# Nanobody variants against a Bacillota ABC transporter family protein

The target is an ABC transporter family protein from Bacillota: MRLLETEKLTKTFGGLTAVSQVDMHVDSGEILGLIGPNGAGKTTFFNLISGLYQPTAGEIIFQNQRVHGFKGYQMAEAGIARTFQNIRLLSSLSVLENVLLGSYTRGKAGLWGAILKGKRVRDEEKRVRQESMEQLELVGLQDYAHQPAGVLSYGQQRKLEIARALAIYPALLLLDEPTAGMNAEEVEEIMSLVRYLKSHNKTIVLIEHNMHLVMNLCERLIVFDHGEKVASGSPQEIQTNPLVIEAYLGKEGDDE

The starting nanobody, numbered sequentially along its chain: QLQLQESGPGLVKPSETLSLTCTVSGGSVSNRSYLWSWIRQPPGKGLEWIGHIIADILTFYNPSLENRVTISVDTSKNQFSLKLSSVTAADTAVYYCARIRPDGGTITTYDYRGQGTLVTVSS

Computed backbone of the complex, before any changes:
Amino acid sequence: MRLLETEKLTKTFGGLTAVSQVDMHVDSGEILGLIGPNGAGKTTFFNLISGLYQPTAGEIIFQNQRVHGFKGYQMAEAGIARTFQNIRLLSSLSVLENVLLGSYTRGKAGLWGAILKGKRVRDEEKRVRQESMEQLELVGLQDYAHQPAGVLSYGQQRKLEIARALAIYPALLLLDEPTAGMNAEEVEEIMSLVRYLKSHNKTIVLIEHNMHLVMNLCERLIVFDHGEKVASGSPQEIQTNPLVIEAYLGKEGDDE
Amino acid sequence: QLQLQESGPGLVKPSETLSLTCTVSGGSVSNRSYLWSWIRQPPGKGLEWIGHIIADILTFYNPSLENRVTISVDTSKNQFSLKLSSVTAADTAVYYCARIRPDGGTITTYDYRGQGTLVTVSS
Repeated sequence: MRLLETEKLTKTFGGLTAVSQVDMHVDSGEILGLIGPNGAGKTTFFNLISGLYQPTAGEIIFQNQRVHGFKGYQMAEAGIARTFQNIRLLSSLSVLENVLLGSYTRGKAGLWGAILKGKRVRDEEKRVRQESMEQLELVGLQDYAHQPAGVLSYGQQRKLEIARALAIYPALLLLDEPTAGMNAEEVEEIMSLVRYLKSHNKTIVLIEHNMHLVMNLCERLIVFDHGEKVASGSPQEIQTNPLVIEAYLGKEGDDE
Repeated sequence: QLQLQESGPGLVKPSETLSLTCTVSGGSVSNRSYLWSWIRQPPGKGLEWIGHIIADILTFYNPSLENRVTISVDTSKNQFSLKLSSVTAADTAVYYCARIRPDGGTITTYDYRGQGTLVTVSS
């Protein structure tokens, strides 16, 4: 079943078209890889799907609802959550408190708190804290819940960002280069976590440059080049696609 | 355009309550996407965070201060306030209100900060 679909999705910044007429889809329960050379439009595409940027043209359809034009909080309410390549944690807050930020800034927690006061606000806080503990358990950080987030290793901080994104119980999780800067052991931990989340009915789209991860984790790939989707298929089909090979050669050499 | 302005008494007697208000213009204290924060800088020392509040919903306090600090919001005046009880000379500092955007843009501690107000604790 199609969870997300774009039709002619376009984003222009002045004279630069960063994403050009992209048609794509994501099926429920899949792990989809979004790959391509640096500057190919991948992060801009994530920014469009998450509502950080608004499309210049085209449509975004999520769970049969037109969501193009939604701002970030509206996309989160609809069930789309994301992480960023750079860590966005408040290091002085506890591990648990960083997960709470997801619920209160992007989710429904506290929606009625401006109207309701006292005991009902405290009861909601207790419930959200318990739900946040459950998200920490999914990523294996439950034992660190009350420590400052700054004591976590880099790999653990990535897992914490994922837990914060999970705080809104998303239908679609967007991971932006989740293994950037990691050693091989840390990469394997993230791959295992992503497989675990998929086995618990999460739909995942990830941007990655690590081809080992892409080839072993993703079921389907979409290749961006110069703001366009130039190929789609299984990892095996993409490995031999001439357009994909050309896109990477043009970006990495002194030739085209 | 967002502006933050601290106000309140510049002199507080020991054992009394320090009370400051931050007036927000060009934005809303009710915006749940942001943390509204109090920080301070004692003379000759670095910045110390005091606490954060999300709208009028959830607060986070520095554990070293949490038994003495209250942060609240007045949505009708678009303000958020700090109360720090039982002050001593150690609470003398420049106090700033600030905003944090926790999941957007470049990671910084604070994307907007007021000019600061000196509060001296002295008899």

Every structure and change in binding described here is computed, not measured.

## L35->M and I57->L

Q: Binder L35 in CDR1 rests against target L101, and I57 in CDR2 meets target Y104 and G110. What do L35->M and I57->L do?

A: The variant ranks far worse than the start, which remains the baseline. No reliable binding pose emerges. Both substitutions keep a hydrophobic side chain, so shape may matter at one or both sites.

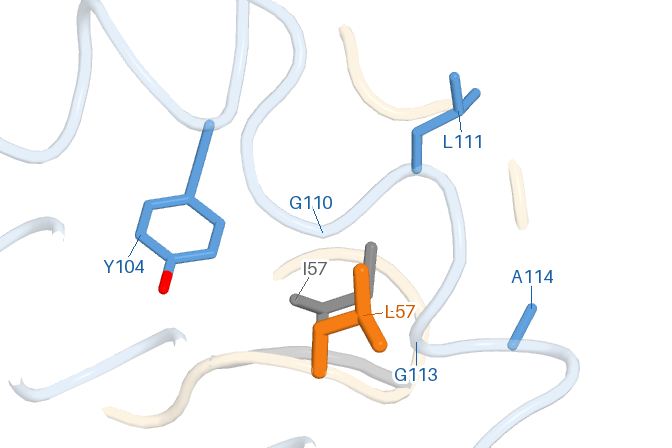
I57->L overlaid on the baseline pose, with the old side chain gray, the new one orange, and target residues, including Y104 and G110, blue. In every panel, a dashed line is a polar contact in that particular model; the description keeps to bonds found in a majority of the models.

## L35->W and G104->D

Q: Binder L35 contacts target L101, while the backbone of binder G104 in CDR3 hydrogen-bonds to target R88. How do L35->W and G104->D fare?

A: They come out far behind in the prediction, with no dependable complex. Tryptophan's bulk or aspartate's charge could be responsible.

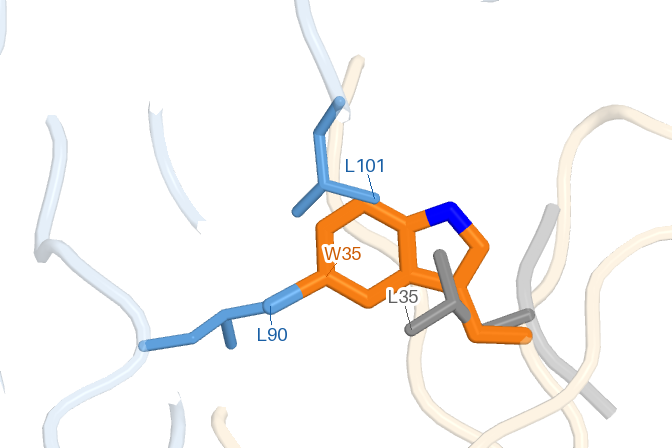
L35->W beside target L90 and L101.

## L35->Q and G104->Q

Q: What if the same binder positions, facing target L101 and R88, take L35->Q and G104->Q?

A: This also ranks far worse, and the nanobody's placement is uncertain. A polar amide may be a poor partner for target L101, though either glutamine could be at fault.

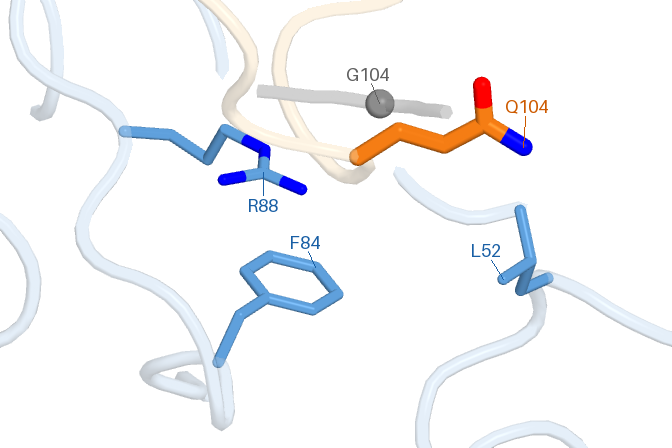
G104->Q with target L52, F84 and R88.

## R32->T and G104->W

Q: Binder R32 in CDR1 hydrogen-bonds to the target backbone at Y104, G107 and A109 and lies against target L111. What follows from R32->T, paired with G104->W beside target R88?

A: The pair falls far behind the baseline and yields no trustworthy pose. Threonine is probably too short to replace arginine's bonds, but the tryptophan may also contribute.

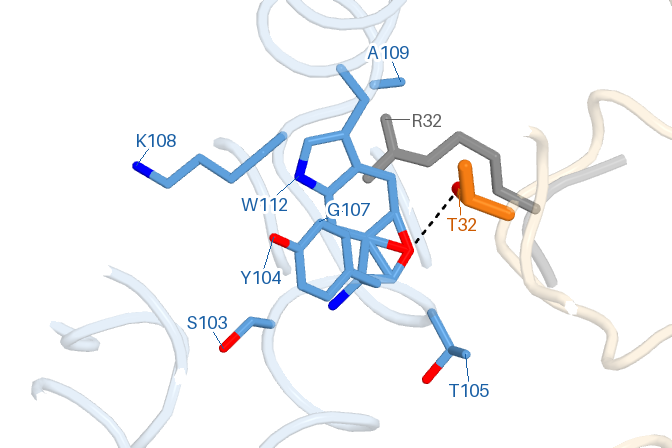
R32->T with target Y104, G107 and A109.

## I107->G and T108->D

Q: In CDR3, binder I107 leans on target I87 and R88, while binder T108 has no consistent partner. What comes of I107->G and T108->D?

A: The variant ranks better and becomes the baseline. Binder G107 only grazes target R88, L89 and L90, but D108 settles against target L90 and hydrogen-bonds to both the backbone and side chain of target S91. Those bonds plausibly outweigh the lost isoleucine contacts, and glycine may help the loop adjust.

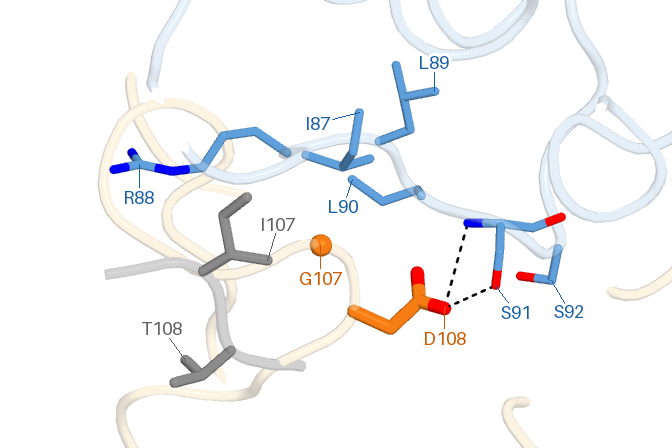
I107->G and T108->D along target I87 to S92, with the earlier binder overlaid on the new pose.

## F60->D and R101->A

Q: Binder F60 in CDR2 covers target L93, E97 and L101, and binder R101 in CDR3 brushes target L52. Where do F60->D and R101->A land?

A: Far behind in the prediction, without a credible pose. Aspartate would put a negative charge near two leucines and a glutamate, a likely mismatch, although the alanine's effect cannot be separated.

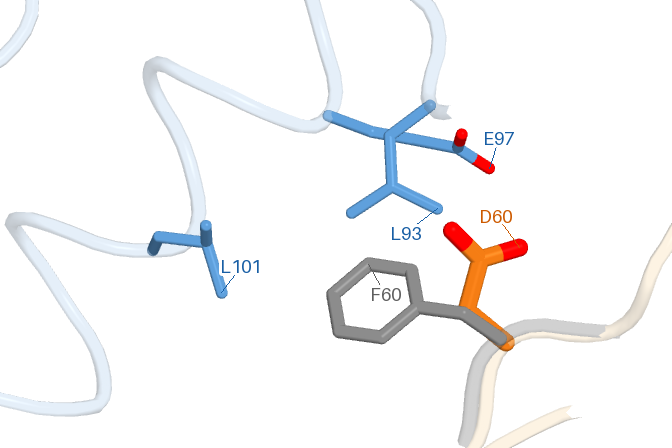
F60->D overlaid on the baseline pose, with target L93, E97 and L101.

## F60->I and G104->Y

Q: Binder F60 sits on target L93, E97 and L101, and binder G104 now only skims target R88. What about F60->I with G104->Y?

A: This pair comes out ahead, and both are carried forward. Binder I60 keeps target L93 and E97. Binder Y104 reaches target L52, F84 and R106, and its backbone hydrogen-bonds to target R88. Elsewhere, binder I54 gains contact with target T105, and binder I100 with target L90. The tyrosine probably covers surface that glycine leaves bare, though neither substitution is tested alone.

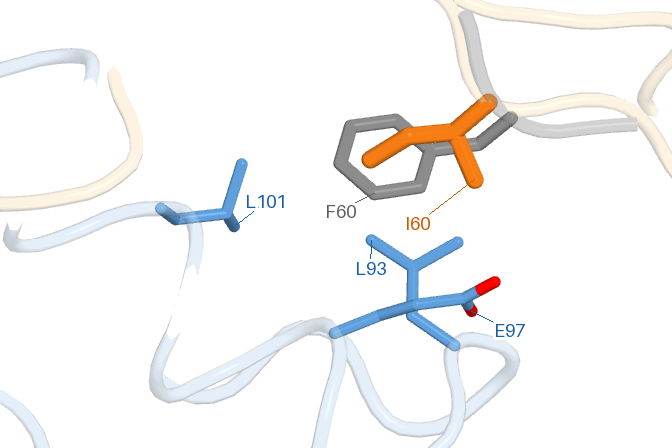
F60->I against target L93, E97 and L101.

## R32->K and D108->N

Q: Binder R32 bonds to the target backbone and touches target L111, while D108 engages target L90 and S91. How do R32->K and D108->N compare?

A: They rank worse. Lysine keeps the backbone bonds but loses target L111, asparagine makes no lasting contact, and binder I54 leaves target T105. The site at target S91 may prefer a charged acceptor to a neutral amide.

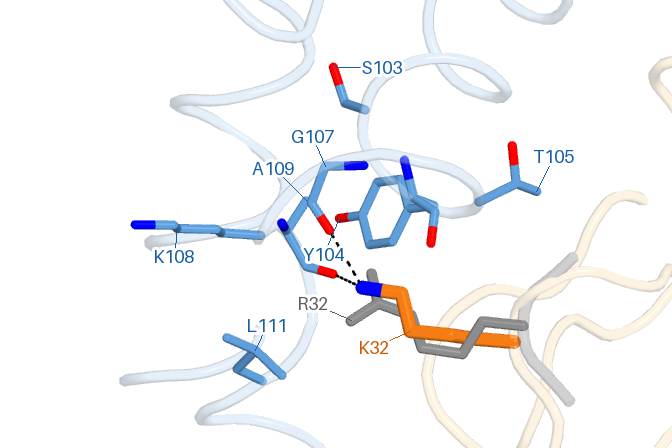
R32->K with target Y104, G107, A109 and L111.

## L35->F and I57->L

Q: Binder L35 still meets target L101, and I57 meets target Y104 and G110. What happens with L35->F and I57->L?

A: The prediction puts them far behind, with no reliable complex. The ring may crowd position 35, but I57->L also appears in the first variant and could explain both results.

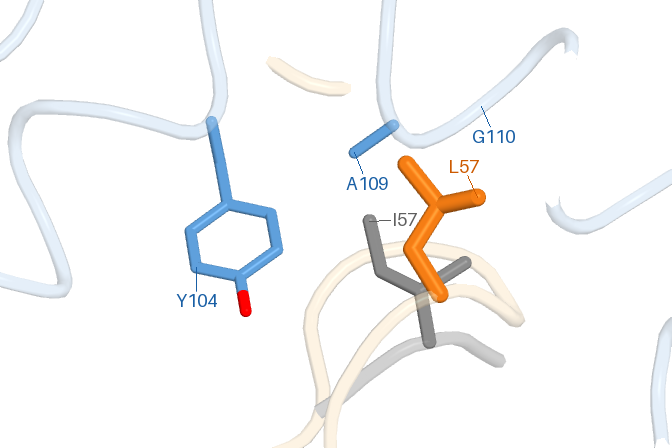
I57->L beside target Y104, A109 and G110.

## Y104->M and D108->L

Q: Binder Y104 contacts target L52, F84, R88 and R106, and D108 holds target L90 and S91. What do Y104->M and D108->L bring?

A: A far worse ranking. Methionine merely brushes target R88, leucine finds no regular partner, and binder I100 loses target L90. Giving up both the ring's broad contact and aspartate's hydrogen bonds probably loosens CDR3.

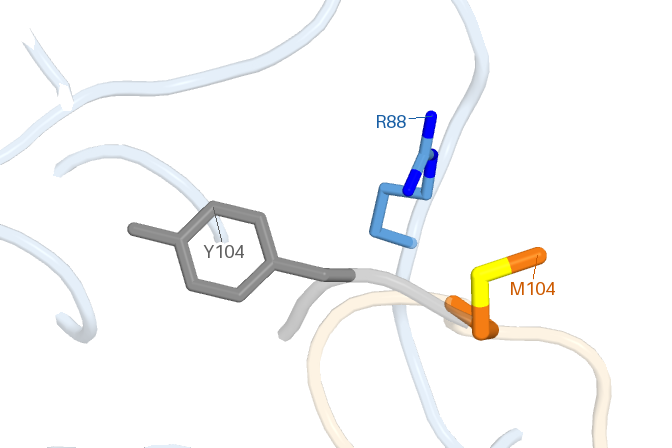
Binder Y104->M near target R88, with the earlier binder overlaid on the new pose.

## T106->N and D108->H

Q: Binder T106 in CDR3 makes no sustained target contact, whereas D108 bonds to target S91. How do T106->N and D108->H perform?

A: The variant comes out behind. Binder N106 only grazes target R88, and H108 fails to engage. Binder Y104 also loses its bond to target R88, and I54 its contact with target T105. Losing the bonds to target S91 is a likely contributor.

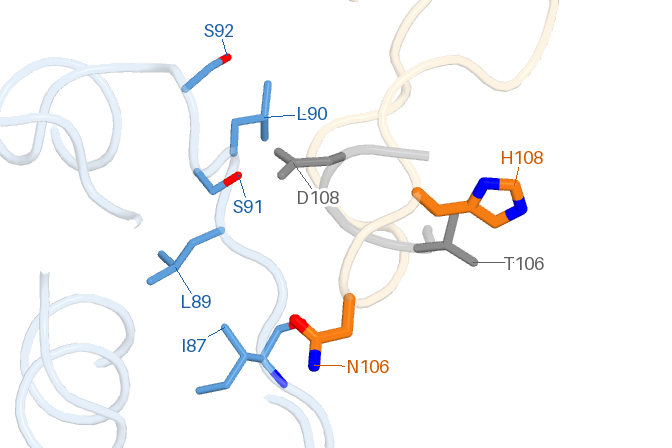
D108->H and T106->N with target I87, L90, S91 and S92.

## D103->I and G105->K

Q: In CDR3, binder D103 forms a salt bridge with target R106, and G105 lightly touches target R88. What is the effect of D103->I and G105->K?

A: The result ranks worse despite new contacts. Binder I103 lies against target F84 and R164 and bonds through its backbone to target R88 and R164. Binder K105 pairs backbones with target N86. However, the salt bridge disappears, binder I100 and D108 lose target L90, and D108 loses its bond to the target S91 side chain. These losses seem to outweigh the gains.

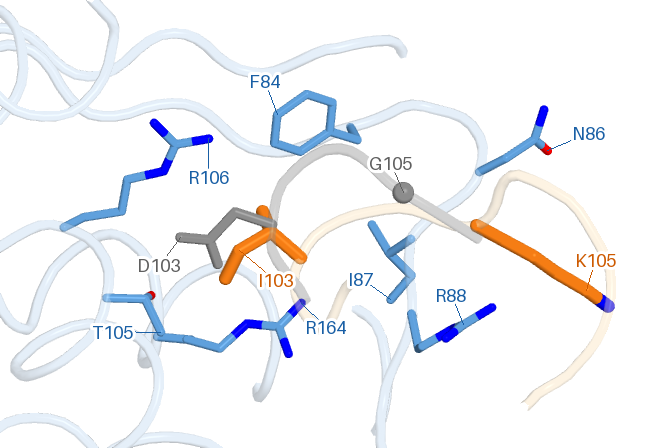
D103->I and G105->K with target F84, N86, R88, R106 and R164.

## D103->T and D108->E

Q: Binder D103 pairs with target R106, and D108 with target S91. Where do D103->T and D108->E place?

A: Behind the baseline. Threonine only skims target R88 and R106, while the longer glutamate shifts its hydrogen bonds to target S92. Either the missing salt bridge or that shift could account for the drop.

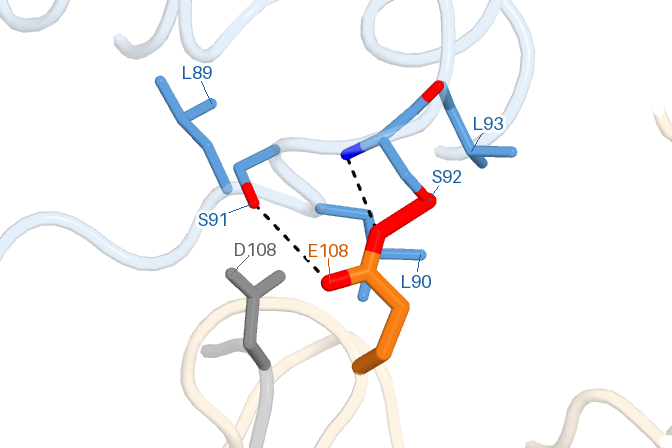
D108->E along target L89 to L93.

## I100->H and Y104->N

Q: Binder I100 in CDR3 rests on target L90, and binder Y104 spans target L52, F84 and R106. What results from I100->H and Y104->N?

A: This variant ranks far worse and has no convincing pose. Both substitutions bring more polar groups to largely hydrophobic surfaces, which may explain it.

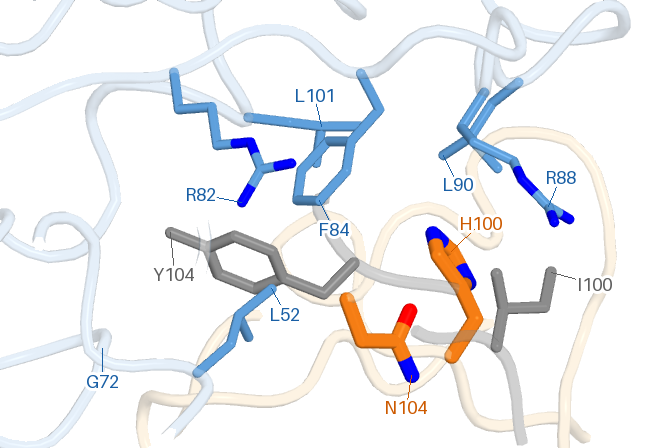
Binder Y104->N and I100->H with target L52, F84, R88 and L90.

## I54->L and P102->V

Q: Binder I54 in CDR2 contacts target T105, while P102 in CDR3 sits loosely near target R88, L90, L101, T105 and R164. How do I54->L and P102->V turn out?

A: They come out ahead in the prediction and join the baseline. Binder L54 touches target Y104 as well as T105, and V102 nestles against target T105. Together they appear to fit this helical stretch more closely, though their separate shares are unknown.

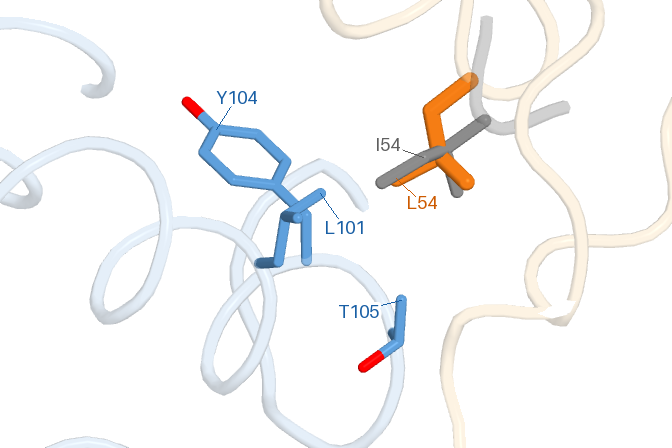
I54->L with target L101, Y104 and T105.

## L58->T and D108->I

Q: Binder L58 in CDR2 lies against target Y104, and D108 engages target L90 and S91. What do L58->T and D108->I change?

A: The ranking is far worse, and the binding mode is unresolved. Threonine offers the target's ring less hydrophobic surface, and isoleucine's side chain cannot hydrogen-bond, so both may hurt.

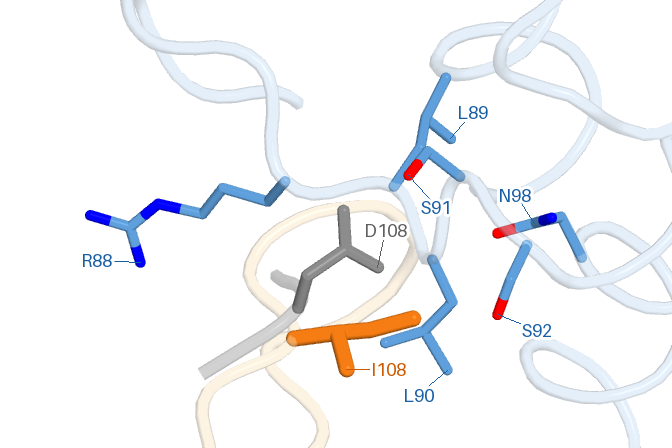
D108->I overlaid on the baseline pose, with target L90, S91 and S92.

## I57->V and Y104->K

Q: Binder I57 meets target Y104 and G110, while the binder's own Y104 now contacts target L52, R82, F84, R88 and R106. How do I57->V and Y104->K rank?

A: Worse than the baseline. Valine keeps the same partners, and binder D108 adds hydrogen bonds to target S92, but lysine only glances off target L52. Losing the ring and placing a positive charge near target arginines is the likelier cause.

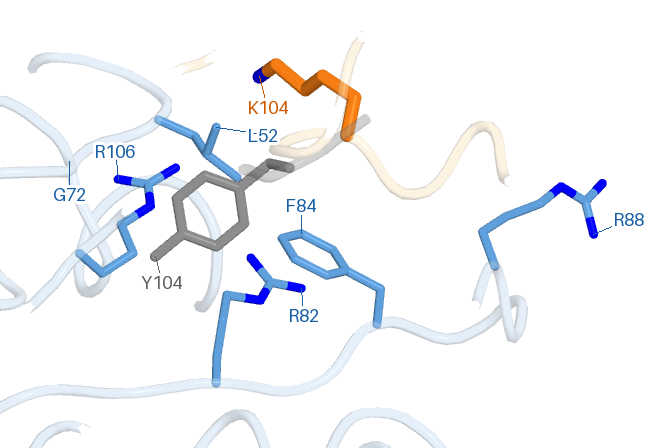
Binder Y104->K with target L52, R82, F84, R88 and R106.

## The design with I54->L, F60->I, P102->V, G104->Y, I107->G and T108->D

The best design in the series carries these six substitutions and ranks far better than the start, with a confidently predicted interface.

Its sequence: QLQLQESGPGLVKPSETLSLTCTVSGGSVSNRSYLWSWIRQPPGKGLEWIGHILADILTIYNPSLENRVTISVDTSKNQFSLKLSSVTAADTAVYYCARIRVDYGTGDTYDYRGQGTLVTVSS

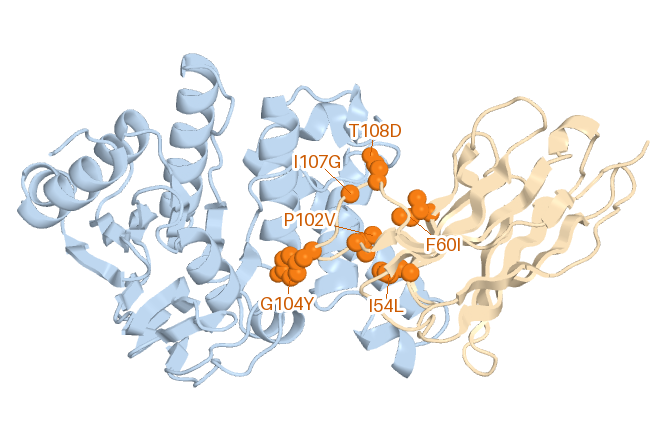
The whole final complex, with the target pale blue, the binder pale orange, and side chains that differ from the start as orange spheres.

## What this target wants from a binder

The predictions favor hydrophobic side chains against the target's helical surface and neighboring loops. Binder L35 meets target L101, framework W49 meets target S92 and L93, and I60 meets target L93 and E97. Binder L54, I57, L58 and V102 gather around target Y104 and T105, while I100 covers target L90.

They also favor tyrosine at binder position 104, spread over target L52, R82, F84 and R106, and glycine at 107 alongside aspartate at 108. The main polar anchors are binder D108 to target S91, binder D103 to target R106, and binder R32 to the target backbone at A109.

Because substitutions come in pairs, each preference is an inference. Still, the predictions argue against replacing those anchors, even with close relatives, or trading binder Y104 for methionine, asparagine or lysine. They also disfavor polar residues at binder positions 35, 58, 60 and 100. Hydrophobicity alone seems insufficient, since every variant that replaces L35, including both that carry I57->L, ranks far worse.